The starting design is a 122-residue nanobody, modelled against 4a-hydroxytetrahydrobiopterin dehydratase from Betaproteobacteria. All structures and binding outcomes here are computed predictions, not assay measurements.

Target sequence: MAEFSGEWSVQKRPPRLARRYEFASYGATRGFLDDLAALSEQLGCYPDLNFARTHVNVSLGMNGEEPGTMERDFAMAADAIATRHAS

Starting nanobody: QVQLVESGGGSVQPGESLRLSCQASGRNFRIIGMAWYRQAPGKQRELVARISSEGKTEYGDSAWGRFTISRDNTRNTVYLQMTSLNVEDTAVYYCNGIVIEFGDRSRIEYYWGRGTQVTVSS

Backbone model:
Amino acid sequence: MAEFSGEWSVQKRPPRLARRYEFASYGATRGFLDDLAALSEQLGCYPDLNFARTHVNVSLGMNGEEPGTMERDFAMAADAIATRHAS
Amino acid sequence: QVQLVESGGGSVQPGESLRLSCQASGRNFRIIGMAWYRQAPGKQRELVARISSEGKTEYGDSAWGRFTISRDNTRNTVYLQMTSLNVEDTAVYYCNGIVIEFGDRSRIEYYWGRGTQVTVSS
């Protein structure tokens, strides 16, 4: 069963899990950001975010060379949220 | 489709303990977060406790020091152990789950149970 998209990259120094999302509009980008904020509050997981009108870069710190359960769950949920805003 | 079913509510006297359970059931899902909320009559729903899939916990102000959230991933069940109950803990307690449902396109869904009543009275 697939976890999170292969577009997530695993970085090693420092260890981070990161992905860029692109959206068709400012409205979609804002909707994604709003839903991601709600996800963060419910999971207690707060990524670093950099964004503009039509893209969001999401970055999660990792404690080791591989994503832990929290990072995997967040990444999978973020992918699902992004899909909901793709139109 | 996922269902959340709470159990363990009831009537107790001040100072007593209760253990609430919430079991998730369904097909092709992964629970990525679970929480307990409560709502007393005439008040807004408030967070009691939440727990991540890794077991990281967070407690609301009303629960701190008295309640413990835990989960059993093999049974898709979350528990709330409540101790030192007082009258102000009287409320309907709701289970909330953050769930990824797998399929042609995976979806994130937020499910609520129907709630279980906890009544503390002398």

Numbering runs sequentially along each chain, without an antibody scheme. The nanobody lays all three CDR loops on a largely helical surface. In CDR1, R30 forms a salt bridge with target D73, and I32 lies against target L43 and D73. In CDR2, R50 meets target E41 and Q42, S53 hydrogen-bonds to target D73, and S52 and E54 touch target M70. CDR3 covers target Q42, L43, M76, A77, A80 and I81, and reaches target M1.

Every mutation is in the nanobody, and each mutant is built from and compared with the incumbent, the best design so far.

## Mutant 1

Problem: What follows from I to L at position 32, S to R at 52, I to L at 100 and Y to G at 110?

Solution: The mutant scores below the starting design, which stays. No reliable pose emerges. Arginine may crowd the spot where serine meets target M70, and glycine removes the ring resting on target Q42, but the four effects cannot be separated.

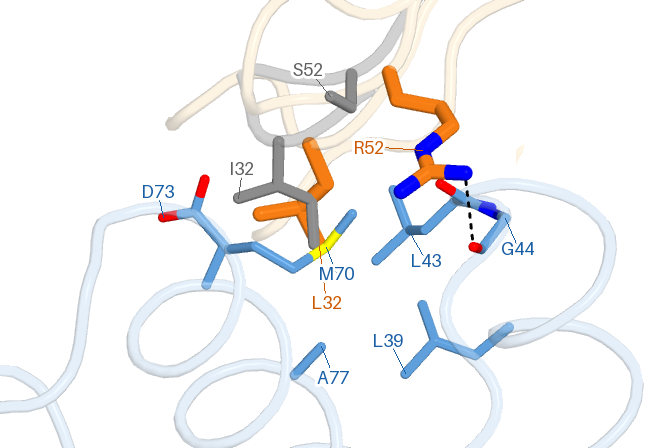
I to L at 32 and S to R at 52 near target L43, M70 and D73, with old side chains gray, new ones orange and target residues blue. In every panel, a dashed line is a polar contact in that particular model; the description keeps to bonds found in a majority of the models.

## Mutant 2

Problem: How does the design fare with E to A at position 54, I to L at 98 and I to V at 108?

Solution: Predicted binding is improved, and this becomes the incumbent. The pose shifts. A54 still touches target T69 and M70, without glutamate's hydrogen bond to the M70 backbone. L98 keeps target Q42 but leaves L43. V108 keeps target A77 and A80, loses I81 and gains a backbone hydrogen bond to R84. Nanobody S52 now meets target L43, K56 reaches target G44, and E58 nears the like-charged target E41. Smaller side chains may allow better seating, though no mutation is isolated.

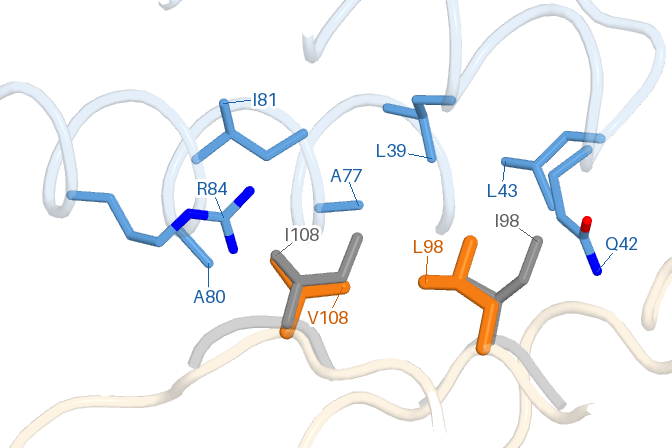
I to V at 108 and I to L at 98 near target Q42, A80 and R84.

## Mutant 3

Problem: What happens in CDR2 with S to M at position 52 and A to L at 54?

Solution: The mutant ranks far lower, with no dependable placement. The incumbent's serine sits against target L43 and its alanine against target T69 and M70. These spots may lack room for larger side chains.

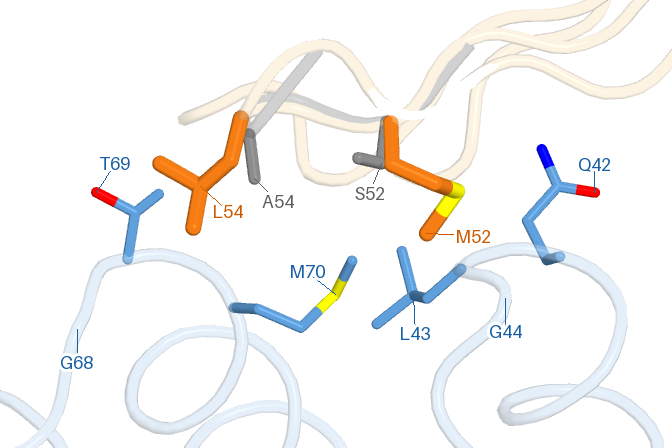
A to L at 54 and S to M at 52, overlaid on the incumbent's pose near target L43, T69 and M70.

## Mutant 4

Problem: What is the effect of S to L at position 53 with I to V at 100?

Solution: The pair is strongly disfavored by the calculation, and the pose becomes uncertain. Leucine cannot replace serine's hydrogen bond to target D73, while valine has less reach toward target M76. Either loss could matter.

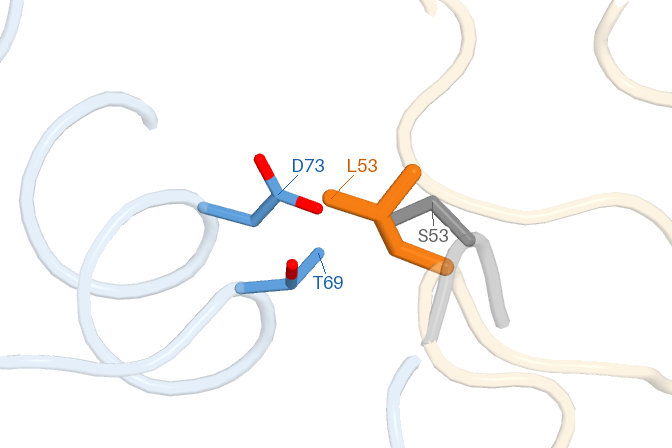
S to L at 53, overlaid on the incumbent's pose near target T69 and D73.

## Mutant 5

Problem: How does R to I at position 30, in CDR1, compare?

Solution: It scores far below the incumbent and has no trustworthy pose. Isoleucine cannot form arginine's salt bridge with target D73. Since this is the only mutation, that charge pair probably anchors the interface.

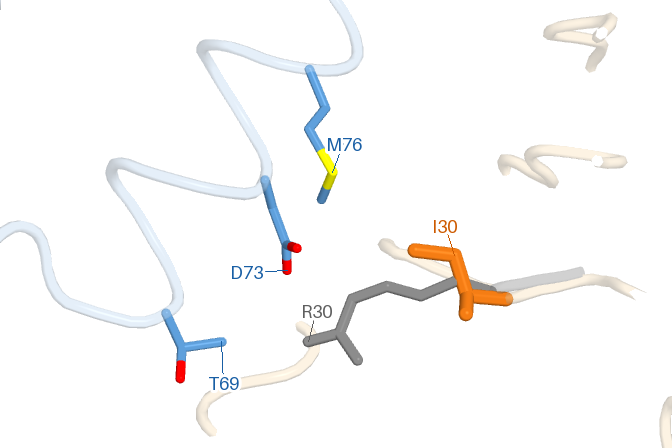
R to I at 30, overlaid on the incumbent's pose near target D73.

## Mutant 6

Problem: What does R to T at position 107, in CDR3, do?

Solution: It is computed to be favorable and is carried forward. Both side chains only graze target A80, so the contacts do not explain the gain.

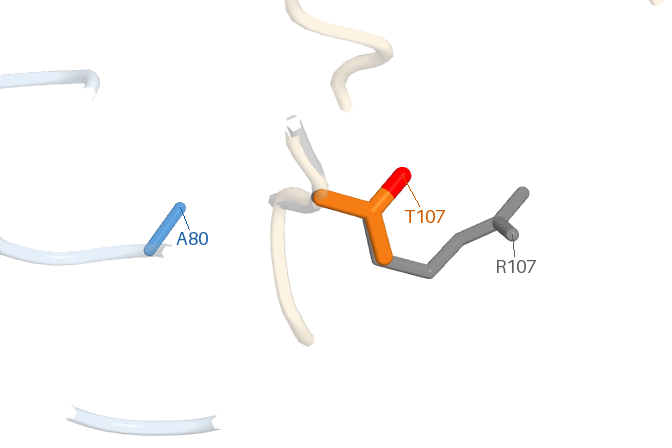
R to T at 107 beside target A80.

## Mutant 7

Problem: Where does K to L at position 56, in CDR2, rank?

Solution: It ranks far lower, and no convincing pose is found. Lysine lies against target G44 and M70 and hydrogen-bonds to the G44 backbone. Leucine's side chain cannot make that bond, which may matter in this version of the nanobody.

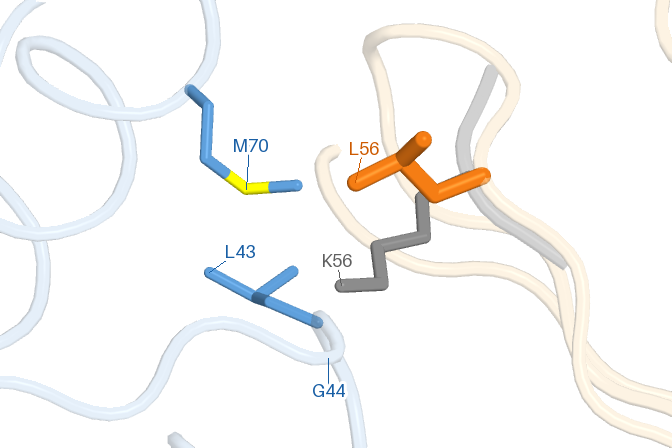
K to L at 56, overlaid on the incumbent's pose near target G44 and M70.

## Mutant 8

Problem: What comes of R to Y at position 30, G to A at 33, S to T at 52 and I to L at 100?

Solution: Predicted binding is greatly reduced, and the nanobody docks differently. Y30 touches target A80 instead of pairing with D73. Position 33 loses its light contact with target Q42 and L43. Position 52 moves from target L43 to E3 and M76, and 100 from target M76 and A77 to A80. The lost salt bridge is a plausible cause, given mutant 5.

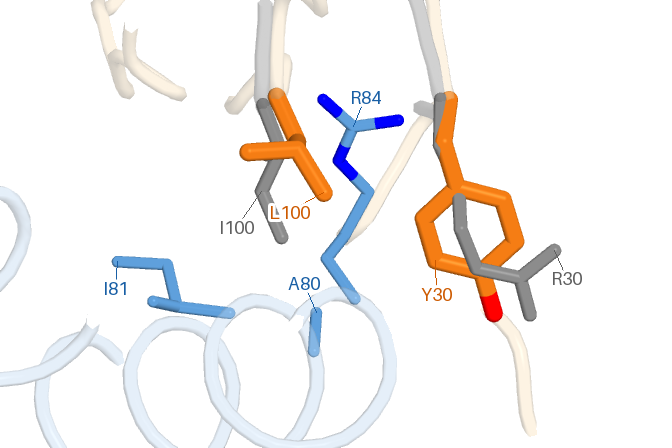
I to L at 100 and R to Y at 30 near target A80, I81 and R84, with the incumbent overlaid on the new pose.

## Mutant 9

Problem: What results from I to L at position 32, K to L at 56, S to P at 106 and Y to T at 110?

Solution: Predicted binding is essentially unchanged, so the incumbent stays. The pose, however, is different. Position 32 moves from target L43 and D73 to D35, A38 and I81, and 56 from target G44 and M70 to the target's own R30. Position 106, formerly brushing target A80, takes over L43 and D73, while 110 loses target Q42. A similar rank can conceal a different interface.

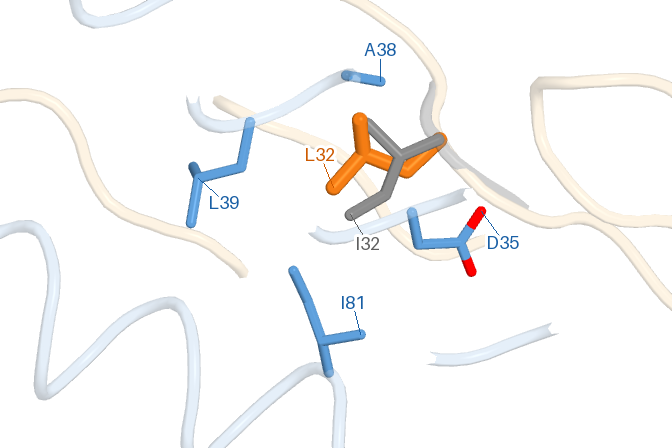
I to L at 32 near target D35, A38 and I81, with the incumbent overlaid on the new pose.

## Mutant 10

Problem: How does F to Y at position 102, in CDR3, fare?

Solution: It is computed to be highly unfavorable, leaving no clear pose. Phenylalanine rests on target A2. Tyrosine adds only a hydroxyl, which may lack room or a hydrogen-bonding partner there.

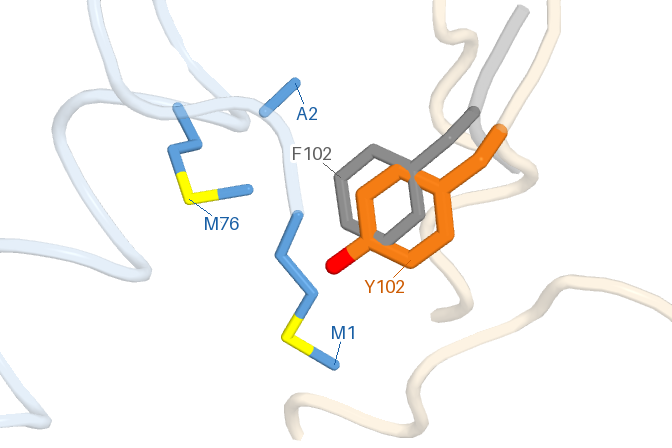
F to Y at 102 near target M1, A2 and M76.

## Mutant 11

Problem: What happens when I to L at position 32 accompanies K to L at 56?

Solution: The mutant scores far below the incumbent and cannot be placed reliably. Reshaping the side chain against target L43 and D73 evidently does not offset replacing the lysine at target G44.

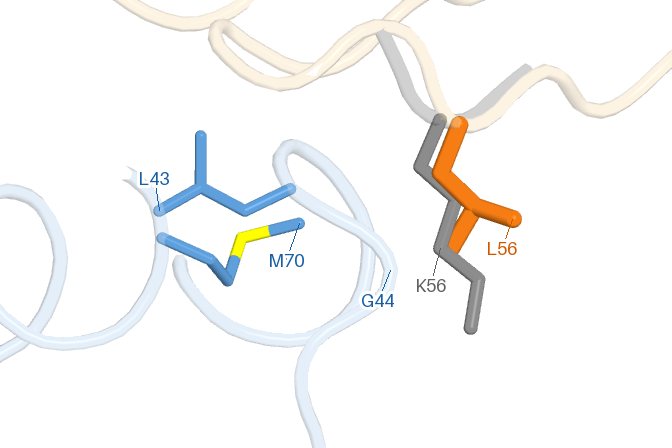
K to L at 56, overlaid on the incumbent's pose near target L43, G44 and M70.

## Mutant 12

Problem: What follows from E to V at position 58, L to F at 98, I to G at 100 and F to Y at 102?

Solution: The mutant ranks far lower, without a credible pose. E58 only brushes target E41, so valine may change little there. Phenylalanine adds bulk at target Q42, and glycine removes the side chain covering target M76 and A77. Y102, beside target A2, is already costly alone, so the others cannot be judged.

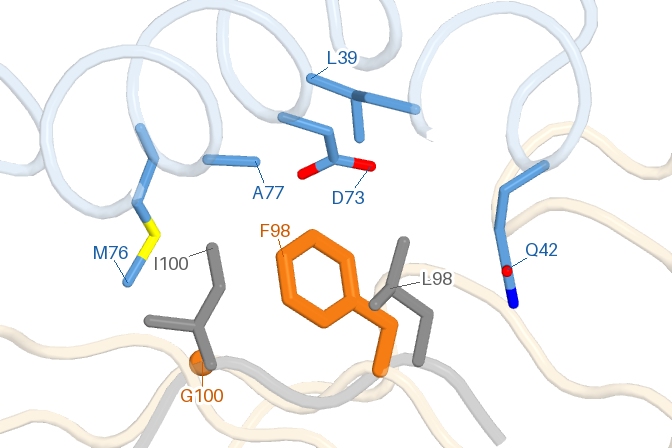
L to F at 98 and I to G at 100 near target Q42, M76 and A77.

## Mutant 13

Problem: How does the design fare with I to L at position 32, G to A at 33, K to L at 56 and T to I at 57?

Solution: It is favored by the calculation and becomes the incumbent. L32 keeps target D73 but leaves L43. L56 still lies on target G44 and M70, without the hydrogen bond. Position 33 stays in light contact with target Q42 and L43, and 57 has no lasting contact before or after. Target A77 passes from nanobody I100 to V108.

This is mutant 11 plus A33 and I57, so one or both of those reverse the outcome. Their contacts do not show why; they may stabilize the loops.

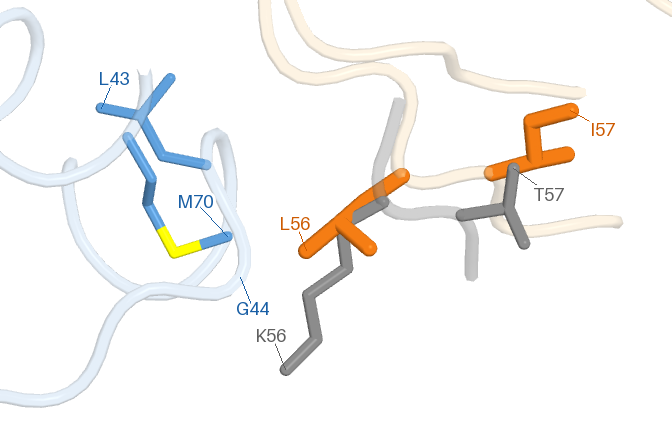
K to L at 56 and T to I at 57 near target L43, G44 and M70.

## Mutant 14

Problem: What is the effect of L to Y at position 56 with T to V at 107?

Solution: The mutant scores above the incumbent and replaces it. Y56 keeps target G44 and trades M70 for L43, while nanobody E58 again approaches target E41. V107, like threonine, just skims target A80. A flat ring may suit the exposed backbone at glycine, but valine could also contribute.

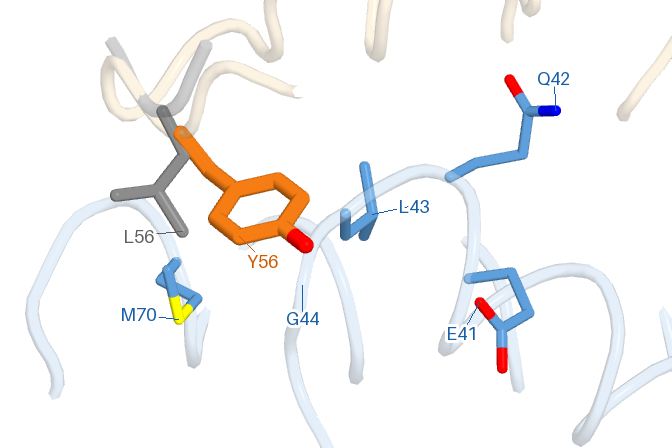
L to Y at 56 near target L43, G44 and M70.

## Mutant 15

Problem: What comes of Y to L at position 56, I to L at 100 and S to P at 106?

Solution: Predicted binding is sharply reduced, and the pose shifts. Position 56 leaves target L43 and G44 for R72. Position 100 loses target M76 and only brushes A80, while 106 drifts from target A80 toward D35. L56 works in mutant 13, which casts suspicion on the altered packing at 100 or proline's backbone constraint.

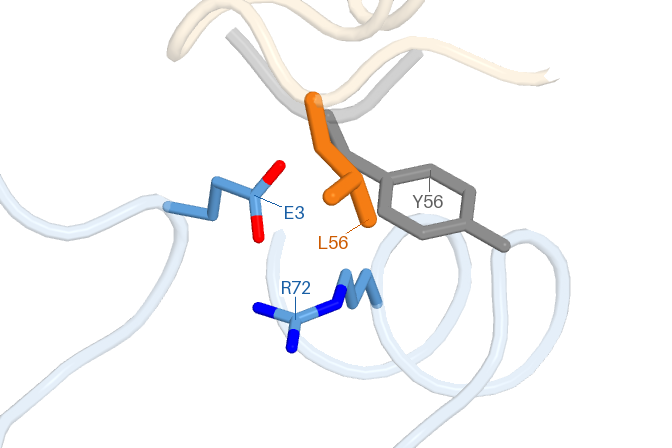
Y to L at 56 near target E3 and R72, with the incumbent overlaid on the new pose.

## Mutant 16

Problem: Where does the design rank with A to L at position 54, Y to D at 56, L to G at 98 and S to R at 106?

Solution: It ranks far lower, with its placement unresolved. Leucine adds bulk at target T69 and M70, aspartate replaces the ring on target L43 and G44 with a charge, and glycine gives up packing on target Q42. Arginine enlarges a residue at the fringe of target A80. Any of these could contribute.

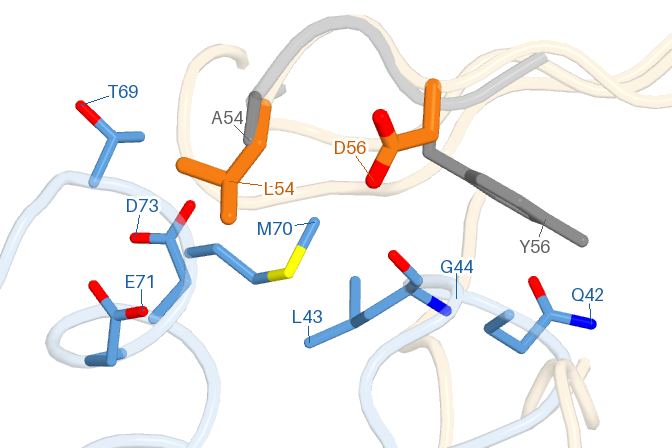
A to L at 54 and Y to D at 56, overlaid on the incumbent's pose near target L43, G44, T69 and M70.

## Mutant 17

Problem: What happens with N to S at position 28 and F to Y at 102?

Solution: The pair is disfavored by the calculation, and the incumbent stays. Neither residue at 28 has a stable target contact. F102 touches target A2 and M76, whereas Y102 keeps only A2. Together with mutant 10, this points to the hydroxyl as the likelier cause.

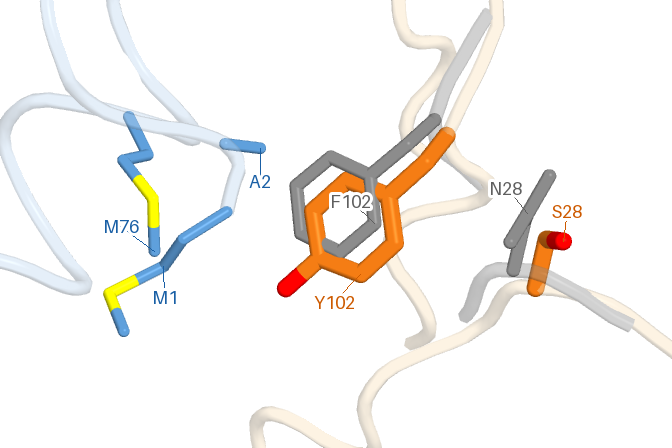
F to Y at 102 and N to S at 28, with target M1, A2 and M76.

## The resulting design

Mutant 14 is the best overall, ranking far higher than the start with a confidently predicted interface. It carries the mutations L32, A33, A54, Y56, I57, L98, V107 and V108.

Final nanobody: QVQLVESGGGSVQPGESLRLSCQASGRNFRILAMAWYRQAPGKQRELVARISSAGYIEYGDSAWGRFTISRDNTRNTVYLQMTSLNVEDTAVYYCNGLVIEFGDRSVVEYYWGRGTQVTVSS

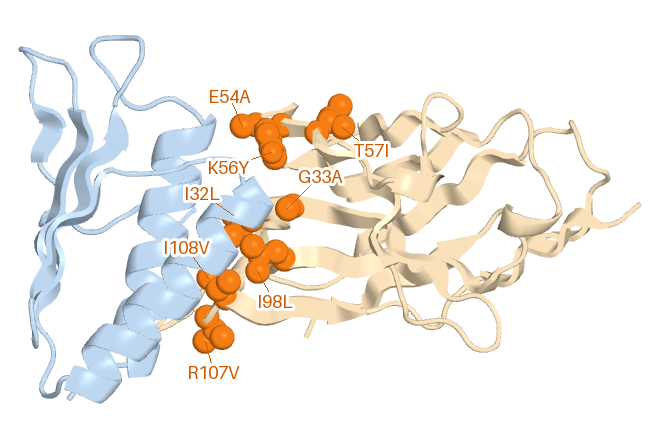
The final complex, with the target pale blue, the nanobody pale orange and side chains that differ from the start as orange spheres.

## What the target wants

The predictions favor arginine at nanobody position 30, paired with target D73, alongside serine's hydrogen bond from 53 and packing from L32. They favor small residues at 52 and 54, against target L43, T69 and M70. Tyrosine at 56 suits target L43 and G44 in a design that also has A33 and I57.

In CDR3, the favored side chains are mostly nonpolar: L98 on target Q42, I100 on M76, F102 on A2 and M76, and V108 on A77 and A80, with its backbone bonded to R84. Nanobody A33, R50 and Y110 also surround target Q42, and R105 touches target T83. At 107, threonine is preferred to arginine, and valine appears in the best design.

The clearest things to avoid are removing R30, adding a hydroxyl at 102 and introducing L56 without supporting mutations. Larger residues at 52 and 54, and replacements for S53 or I100, also accompany lower ranks, though they are tested only in combination.